# An antibody Fv against the YdaS antitoxin

The binder covers a mostly helical surface of YdaS, the antitoxin of the YdaST toxin-antitoxin system of Enterobacteriaceae. Charged side chains alternate with nonpolar patches along a long helical stretch, which ends in a loop. All structures and outcomes here come from computational prediction, and real binding may differ.

Target: MTLEDDKKAALKLAGHALYGERWQTELGRELGLSDGRRIRQWLSGDRNIPEGVMKDISRLLAEKKLEIERVIAGFPQIPD

Starting design: VH: EVQLVESGGGLVQPGGSLRLSCAASGYIIGLLPTHWVRQAPGKGLEWVARVLPIRGTTSYNQKFKGRFTLSVDNSKNTAYLQMNSLRAEDTAVYYCARASLDWWGQGTLVTVSS VL: DIQMTQSPSSLSASVGDRVTITCRSSQSLPEWILWGLLHWYQQKPGKAPKLLIYTASILMSGVPSRFSGSGSGTDFTLTISSLQPEDFATYFCSQDLNNTVTFGQGTKVEIK

Predicted complex (target, then binder):
Amino acid sequence: MTLEDDKKAALKLAGHALYGERWQTELGRELGLSDGRRIRQWLSGDRNIPEGVMKDISRLLAEKKLEIERVIAGFPQIPD
Amino acid sequence: EVQLVESGGGLVQPGGSLRLSCAASGYIIGLLPTHWVRQAPGKGLEWVARVLPIRGTTSYNQKFKGRFTLSVDNSKNTAYLQMNSLRAEDTAVYYCARASLDWWGQGTLVTVSS
Amino acid sequence: DIQMTQSPSSLSASVGDRVTITCRSSQSLPEWILWGLLHWYQQKPGKAPKLLIYTASILMSGVPSRFSGSGSGTDFTLTISSLQPEDFATYFCSQDLNNTVTFGQGTKVEIK
Repeated sequence: MTLEDDKKAALKLAGHALYGERWQTELGRELGLSDGRRIRQWLSGDRNIPEGVMKDISRLLAEKKLEIERVIAGFPQIPD
Repeated sequence: EVQLVESGGGLVQPGGSLRLSCAASGYIIGLLPTHWVRQAPGKGLEWVARVLPIRGTTSYNQKFKGRFTLSVDNSKNTAYLQMNSLRAEDTAVYYCARASLDWWGQGTLVTVSS
Repeated sequence: DIQMTQSPSSLSASVGDRVTITCRSSQSLPEWILWGLLHWYQQKPGKAPKLLIYTASILMSGVPSRFSGSGSGTDFTLTISSLQPEDFATYFCSQDLNNTVTFGQGTKVEIK
């Protein structure tokens, strides 16, 4: 497996985890992209995914994880 | 409002057993991961074990394989660390911590000495 | 087996100094993966550790802005831009991988 294949897999998984089925549009907006073309180029391999984008993905996932943990920590007792 | 309170530490002879408790308040312990981390006097931090929420899947530092068991009792909102076959080098303050290690208890001292 | 090597083991600095602590991962994973796995803690004498920085660079709530984290390759840094008397403590890094957590050996910061 190549490093670029690993990046593509991570991008898809992160996108879905962060934004669901329409993740390309939402992630594009978060990354400051005007449309979905650049994300399609990354997924097809027409362009390599920049390391900075992969770091942004890692940060977005970490922030989401902390947010989810704060939500869960605030739950009242959960009935069985 | 969130608190984790460890208890059950004390003096024990080599080869003995202790069960540590980590009582949680302000959240439901079974919904987030729980860790045990220890610190020998004057030394650094050493991760011991983690239990994941829901199914209770556990992971252990291989150093403690077979001697320590982490469990959760949701009805008491408490995690436990069962420690068996204790050795002098297990002397440490034992902390419980939750989730991303973002909340820690105050620790309980375990002293293993003849 | 992950090893986290901190440097220095201890340092003395004056109030107002800029302090940098380094943590090196033994893992040969891509930098963007290691960033997501590395955390920093502060421990004051007699107290439990406190999470300062999550995933290399995210400051936890209530942590003063003089603390920051960054990294390049397998080397990660914690920086205190202007050391305060309350920053006297031992600092640890950690990395979680393969369902385990590994701590660095710690860096003791003494104010003087």

Numbering runs sequentially along each chain, without an antibody numbering scheme. Each mutant is built from, and compared with, the working design, meaning the best one so far.

## Around target Glu69 and Lys55

Should heavy-chain Gly26 change to His and Asp102 to Arg, recognition is predicted to improve. Asp102, in CDR-H3, sits near the like charge of target Glu69. Arg forms a salt bridge there and also packs against target Leu66, hydrogen-bonding to its backbone. His26 only grazes the target, so the charge reversal is the likelier cause. Both mutations enter the working design.

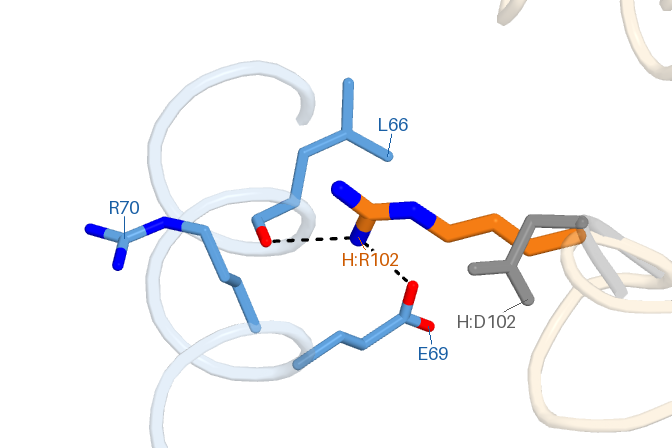
Heavy-chain Asp102 to Arg beside target Leu66, Glu69 and Arg70, with the old side chain gray, the new one orange and target residues blue. Only one of the repeated predictions is pictured each time, with dashes for its possible hydrogen bonds; the text follows the consensus of the predictions, so the two can differ.

For heavy-chain Leu32 to Gln with light-chain Glu31 to Asp, the prediction is much weaker binding. Gln, in CDR-H1, gains a hydrogen bond to the target Glu69 backbone but loses contact with Ala73. The shorter Asp, in CDR-L1, keeps the salt bridge to target Lys55 but no longer packs against it. Polar bonds apparently cannot replace the lost packing.

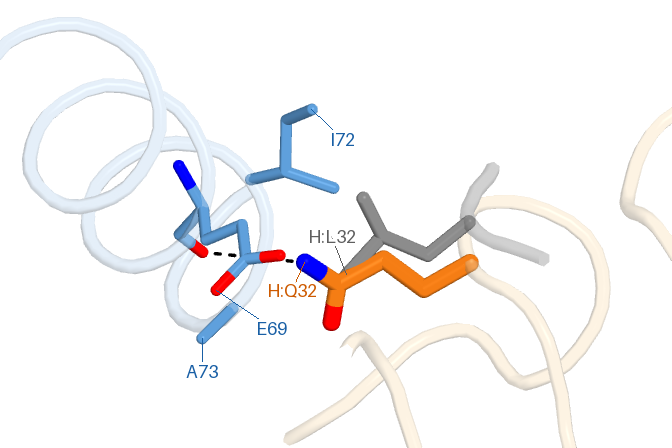
Heavy-chain Leu32 to Gln near target Glu69, Ile72 and Ala73.

## The aromatic and nonpolar contacts

The mutant combining light-chain Trp32 to Leu and Tyr54 to Leu is expected to associate far less readily. In the working design, Trp32 lies against target Ala10, Met54 and Lys55, while framework Tyr54 covers Ala62 and Leu66 and hydrogen-bonds to Lys65. Leu offers neither a broad ring nor a hydroxyl, which may explain why no reliable pose emerges.

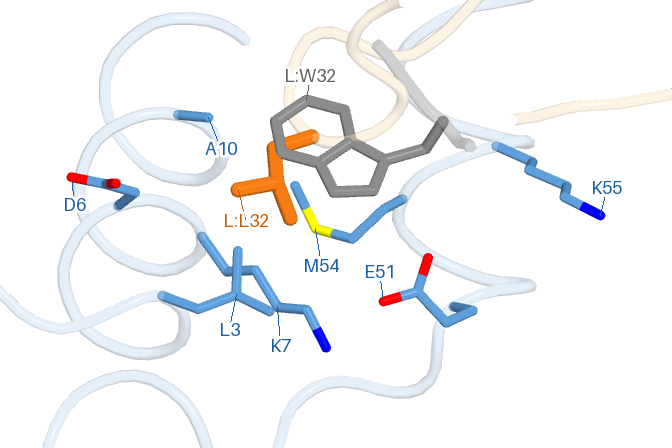
Light-chain Trp32 to Leu, overlaid on the working design's pose, near target Lys7, Ala10, Met54 and Lys55.

With heavy-chain Leu31 and Leu32 both changed to Phe, plus light-chain Tyr54 to Leu and Ile58 to Val, predicted affinity falls sharply. The leucines normally cover target Ile72, Ala73 and Phe75, and Ile58 meets Arg59 and Ala62. This mutant also cannot be placed with confidence. Tyr54 to Leu is common to both failures, making it a suspect without proving it responsible.

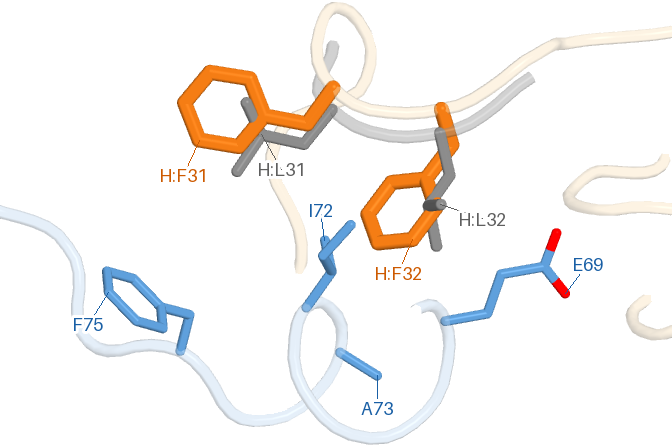
Heavy-chain Leu31 and Leu32 to Phe near target Glu69, Ile72, Ala73 and Phe75.

If heavy-chain Leu31 goes to Tyr and light-chain Pro30 to Arg, modelled recognition deteriorates. Tyr keeps the contacts with target Ile72 and Phe75, and Arg merely brushes Glu51. Next door, however, light-chain Glu31 loses its hold on target Lys55, and Trp32 leaves Met54. Removing the rigid proline may unsettle CDR-L1.

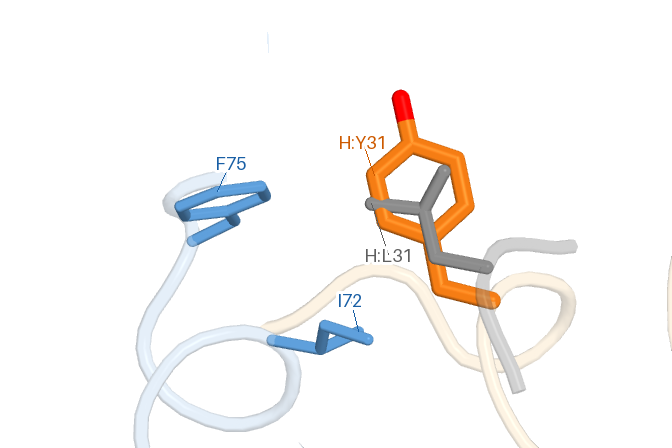
Heavy-chain Leu31 to Tyr beside target Ile72 and Phe75.

Heavy-chain Leu31 to Val with Trp103 to Lys draws a prediction of greatly reduced binding, with no dependable pose. Val shortens the reach toward target Ile72 and Phe75. Lys removes a ring that rests on target Glu69, Arg70 and Ala73, and could bring positive charge near Arg70. Either might contribute.

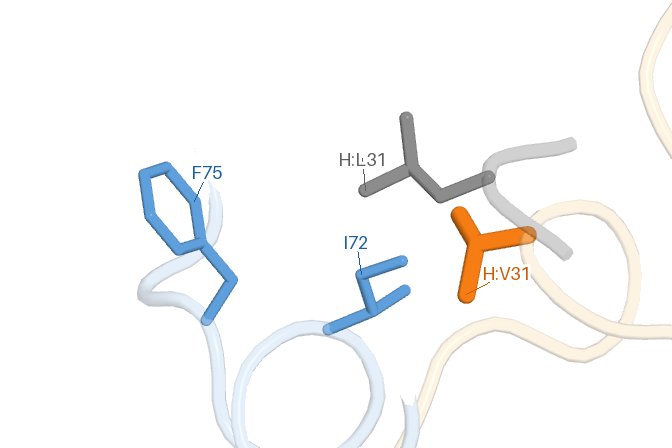
Heavy-chain Leu31 to Val near target Ile72 and Phe75.

## Charges and hydrogen bonds along the helix

Carrying heavy-chain Ile28 to Leu and Ser100 to Asp, the binder is expected to associate less readily. Leu packs against target Gln77 as Ile does. Asp gains a salt bridge to target Lys65 but sits near Glu69, and contacts with target Phe75 and Ala10 disappear elsewhere. Repulsion from Glu69 plausibly offsets the new bridge.

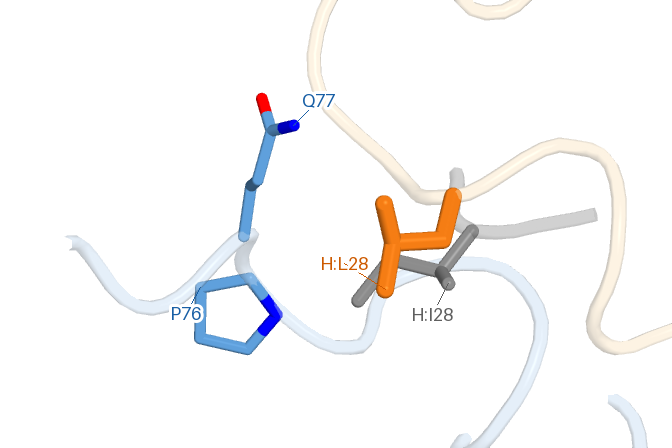
Heavy-chain Ile28 to Leu beside target Pro76 and Gln77.

Predicted affinity goes down for light-chain Glu31 to Leu with Tyr54 to Phe. Both side chains still pack against the target, but Leu cannot form the salt bridge to Lys55, and Phe lacks the hydroxyl that bonds to Lys65. These lysines seem to prefer partners offering a polar group as well as packing.

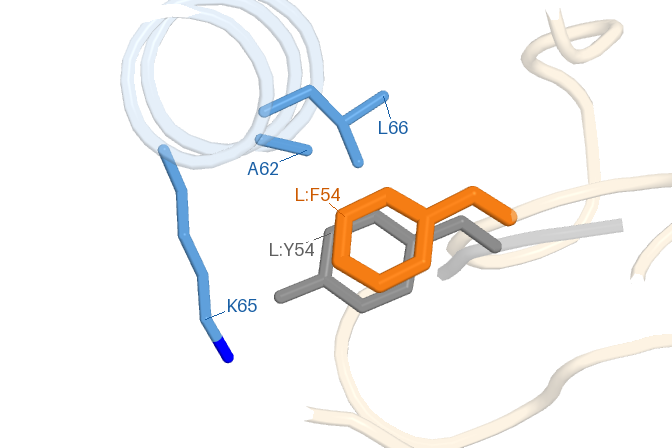
Light-chain Tyr54 to Phe beside target Ala62, Lys65 and Leu66.

Should heavy-chain Arg102 become Asn and light-chain Met60 become Leu, recognition is expected to deteriorate badly. Both original residues touch target Leu66, and Arg also pairs with Glu69. Short, neutral Asn cannot make that salt bridge, a plausible reason for the loss, though no trustworthy pose is available to check.

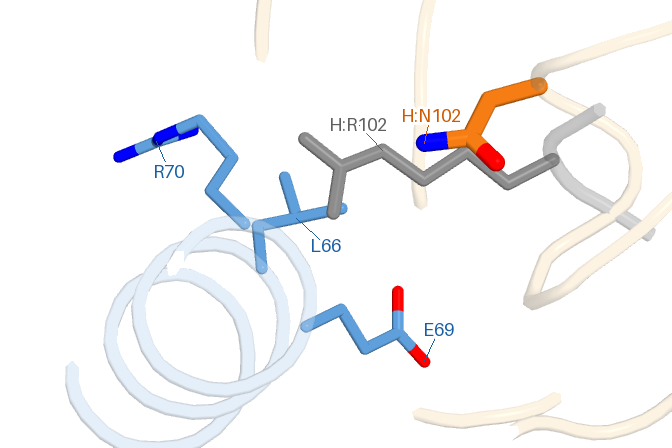
Heavy-chain Arg102 to Asn near target Leu66, Glu69 and Arg70.

## The target's end loop and the CDR-L1 patch

For heavy-chain His26 to Ile and Ile28 to Asn, together with light-chain Trp35 to Met and Gly36 to Met, the prediction is enhanced binding. Ile26 and Asn28 make backbone-to-backbone hydrogen bonds with target Gln77 and Phe75, respectively, where their predecessors only graze or pack on the target. Both flexible methionines pack against target Ser58, and light-chain Trp32 regains contact with Lys7 and a backbone hydrogen bond to Ser58. The credit cannot be divided, and all four mutations join the working design.

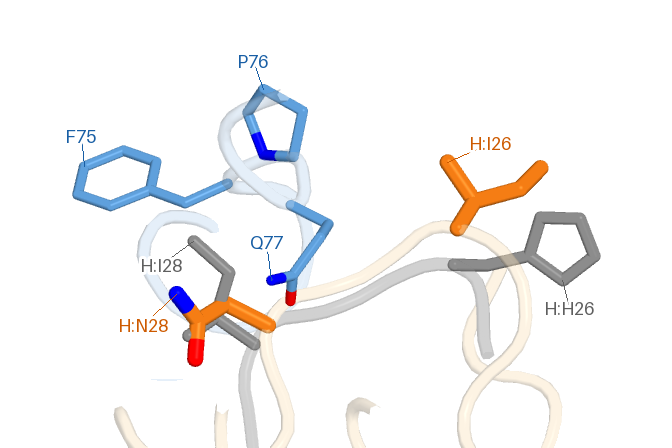
Heavy-chain Ile28 to Asn and His26 to Ile along target Phe75, Pro76 and Gln77.

A mutant with heavy-chain Ala99 to Leu and light-chain Glu31 to Thr is modelled to associate less readily. Thr touches target Lys55 without the salt bridge. Leu99 makes no lasting target contact, and nearby heavy-chain Arg102 loses its interactions with target Leu66 and Glu69, perhaps because the added bulk shifts CDR-H3.

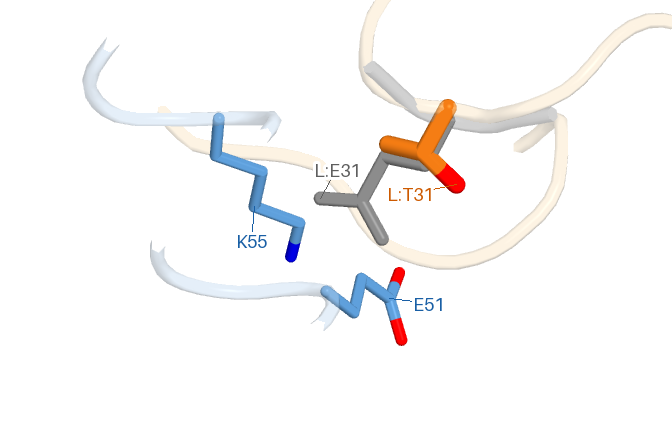
Light-chain Glu31 to Thr near target Glu51 and Lys55.

## Side-chain reach across the interface

With heavy-chain Leu31 to Val and light-chain Met60 to Tyr, predicted affinity drops. Val holds target Ile72 but no longer reaches Phe75, and the rigid Tyr only skims target Leu66, against which Met packs. Two thinned nonpolar contacts probably account for the decline.

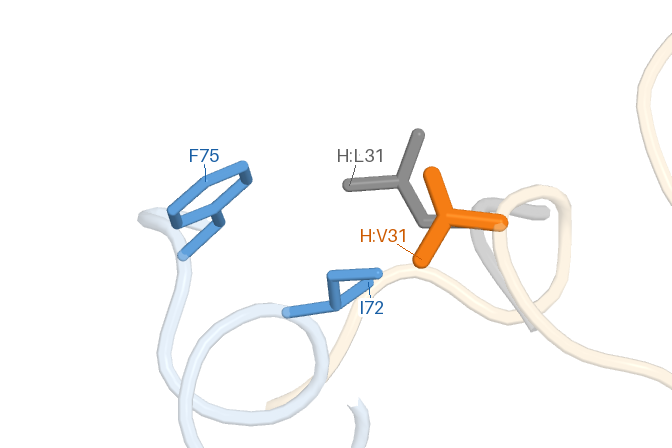
Heavy-chain Leu31 to Val beside target Ile72 and Phe75.

If heavy-chain Arg102 returns to Asp and light-chain Met36 becomes Ser, recognition is predicted to worsen. Asp again faces the like charge of target Glu69, and heavy-chain Trp103 loses its packing on Glu69 and Ala73. The small Ser scarcely reaches target Ser58. This fits a preference for Arg at heavy-chain 102, despite the nearby positive charge of target Arg70.

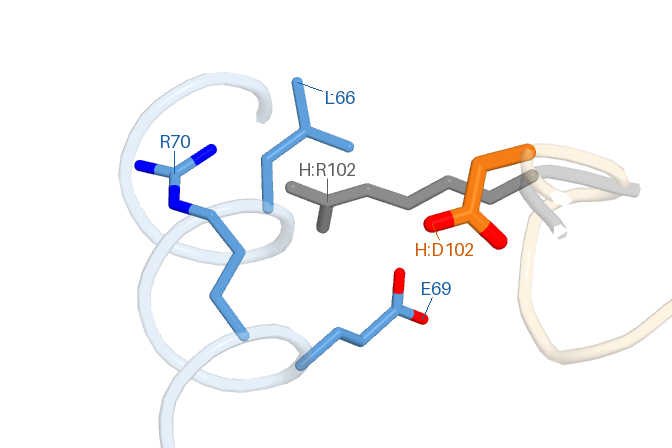
Heavy-chain Arg102 to Asp near target Leu66, Glu69 and Arg70.

Changing light-chain Trp32 and Ile58 both to Tyr yields a prediction of reduced binding. Tyr32 keeps target Met54, Lys55 and Ser58 but misses Lys7 and Ala10, suggesting that spanning both helical segments takes the larger ring. Tyr58 trades target Arg59 and Ala62 for Leu66.

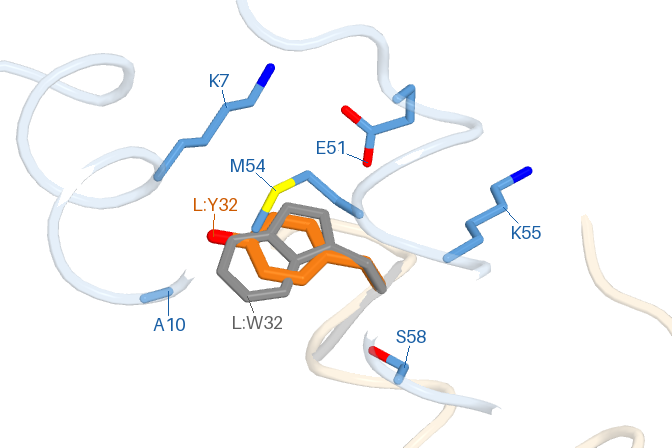
Light-chain Trp32 to Tyr among target Lys7, Ala10, Glu51, Met54, Lys55 and Ser58.

## Around target Ser58 and Ala62

The mutant with light-chain Thr55 to Ala and Thr100 to Val is expected to associate more readily. Ala55, in CDR-L2, has less contact with target Ala62 than Thr does, and position 100, in CDR-L3, has no steady target contact either way. Heavy-chain Ser100 gains a hydrogen bond to target Glu69, but that bond also appears in poorer mutants, so the contacts leave the gain unexplained. Both mutations are kept in the working design.

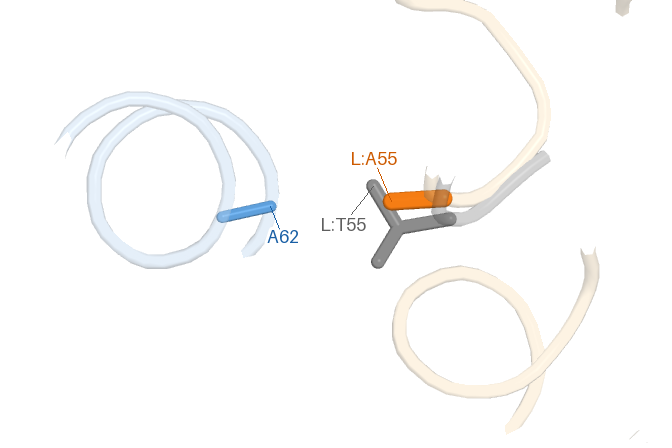
Light-chain Thr55 to Ala beside target Ala62.

For light-chain Met35 to Trp with Ala55 to Thr, predicted affinity goes down. Thr recovers its packing on target Ala62, but Trp touches only Lys55 where Met also covers Ser58, and heavy-chain Ser100 loses its bond to target Glu69. At least one of these reversions is evidently unfavorable in the model.

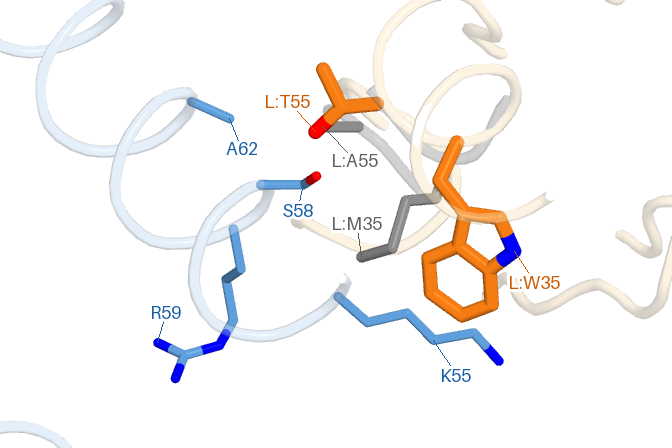
Light-chain Met35 to Trp and Ala55 to Thr near target Lys55, Ser58, Arg59 and Ala62.

## The whole interface

The best design overall carries heavy-chain Gly26 to Ile, Ile28 to Asn and Asp102 to Arg, with light-chain Trp35 to Met, Gly36 to Met, Thr55 to Ala and Thr100 to Val. It is predicted to bind far better than the starting design, with a confidently modelled interface.

Final design: VH: EVQLVESGGGLVQPGGSLRLSCAASIYNIGLLPTHWVRQAPGKGLEWVARVLPIRGTTSYNQKFKGRFTLSVDNSKNTAYLQMNSLRAEDTAVYYCARASLRWWGQGTLVTVSS VL: DIQMTQSPSSLSASVGDRVTITCRSSQSLPEWILMMLLHWYQQKPGKAPKLLIYAASILMSGVPSRFSGSGSGTDFTLTISSLQPEDFATYFCSQDLNNVVTFGQGTKVEIK

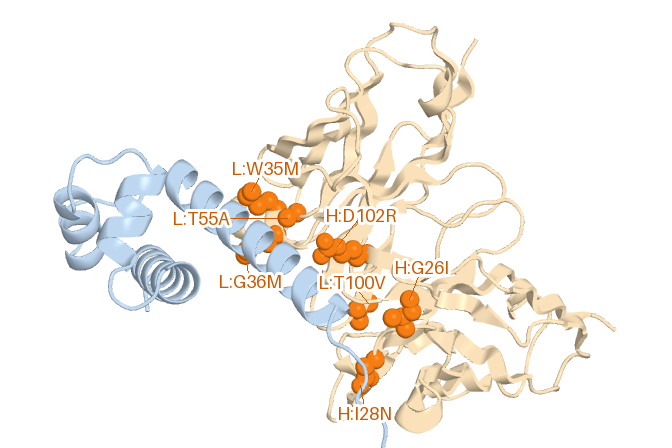
The final complex, with the target pale blue, the binder pale orange and side chains that differ from the start as orange spheres.

Since every mutant combines mutations, preferences at single positions remain inferences. On the heavy chain, the predictions favor Arg102 against target Glu69 and Leu66, Trp103 against Ala73, and leucines at 31 and 32 over Ile72, Ala73 and Phe75.

On the light chain, they favor Glu31 for target Lys55, Trp32 spanning Lys7, Ala10 and Met54, and Tyr54 with its hydroxyl toward Lys65. Nonpolar side chains complete the cover: Met35 and Met36 on target Ser58, Ile58 on Ala62, and Met60 on Leu66.

The predictions disfavor acidic side chains near target Glu69, smaller replacements for the aromatic anchors, and the loss of polar partners for target Lys55 and Lys65.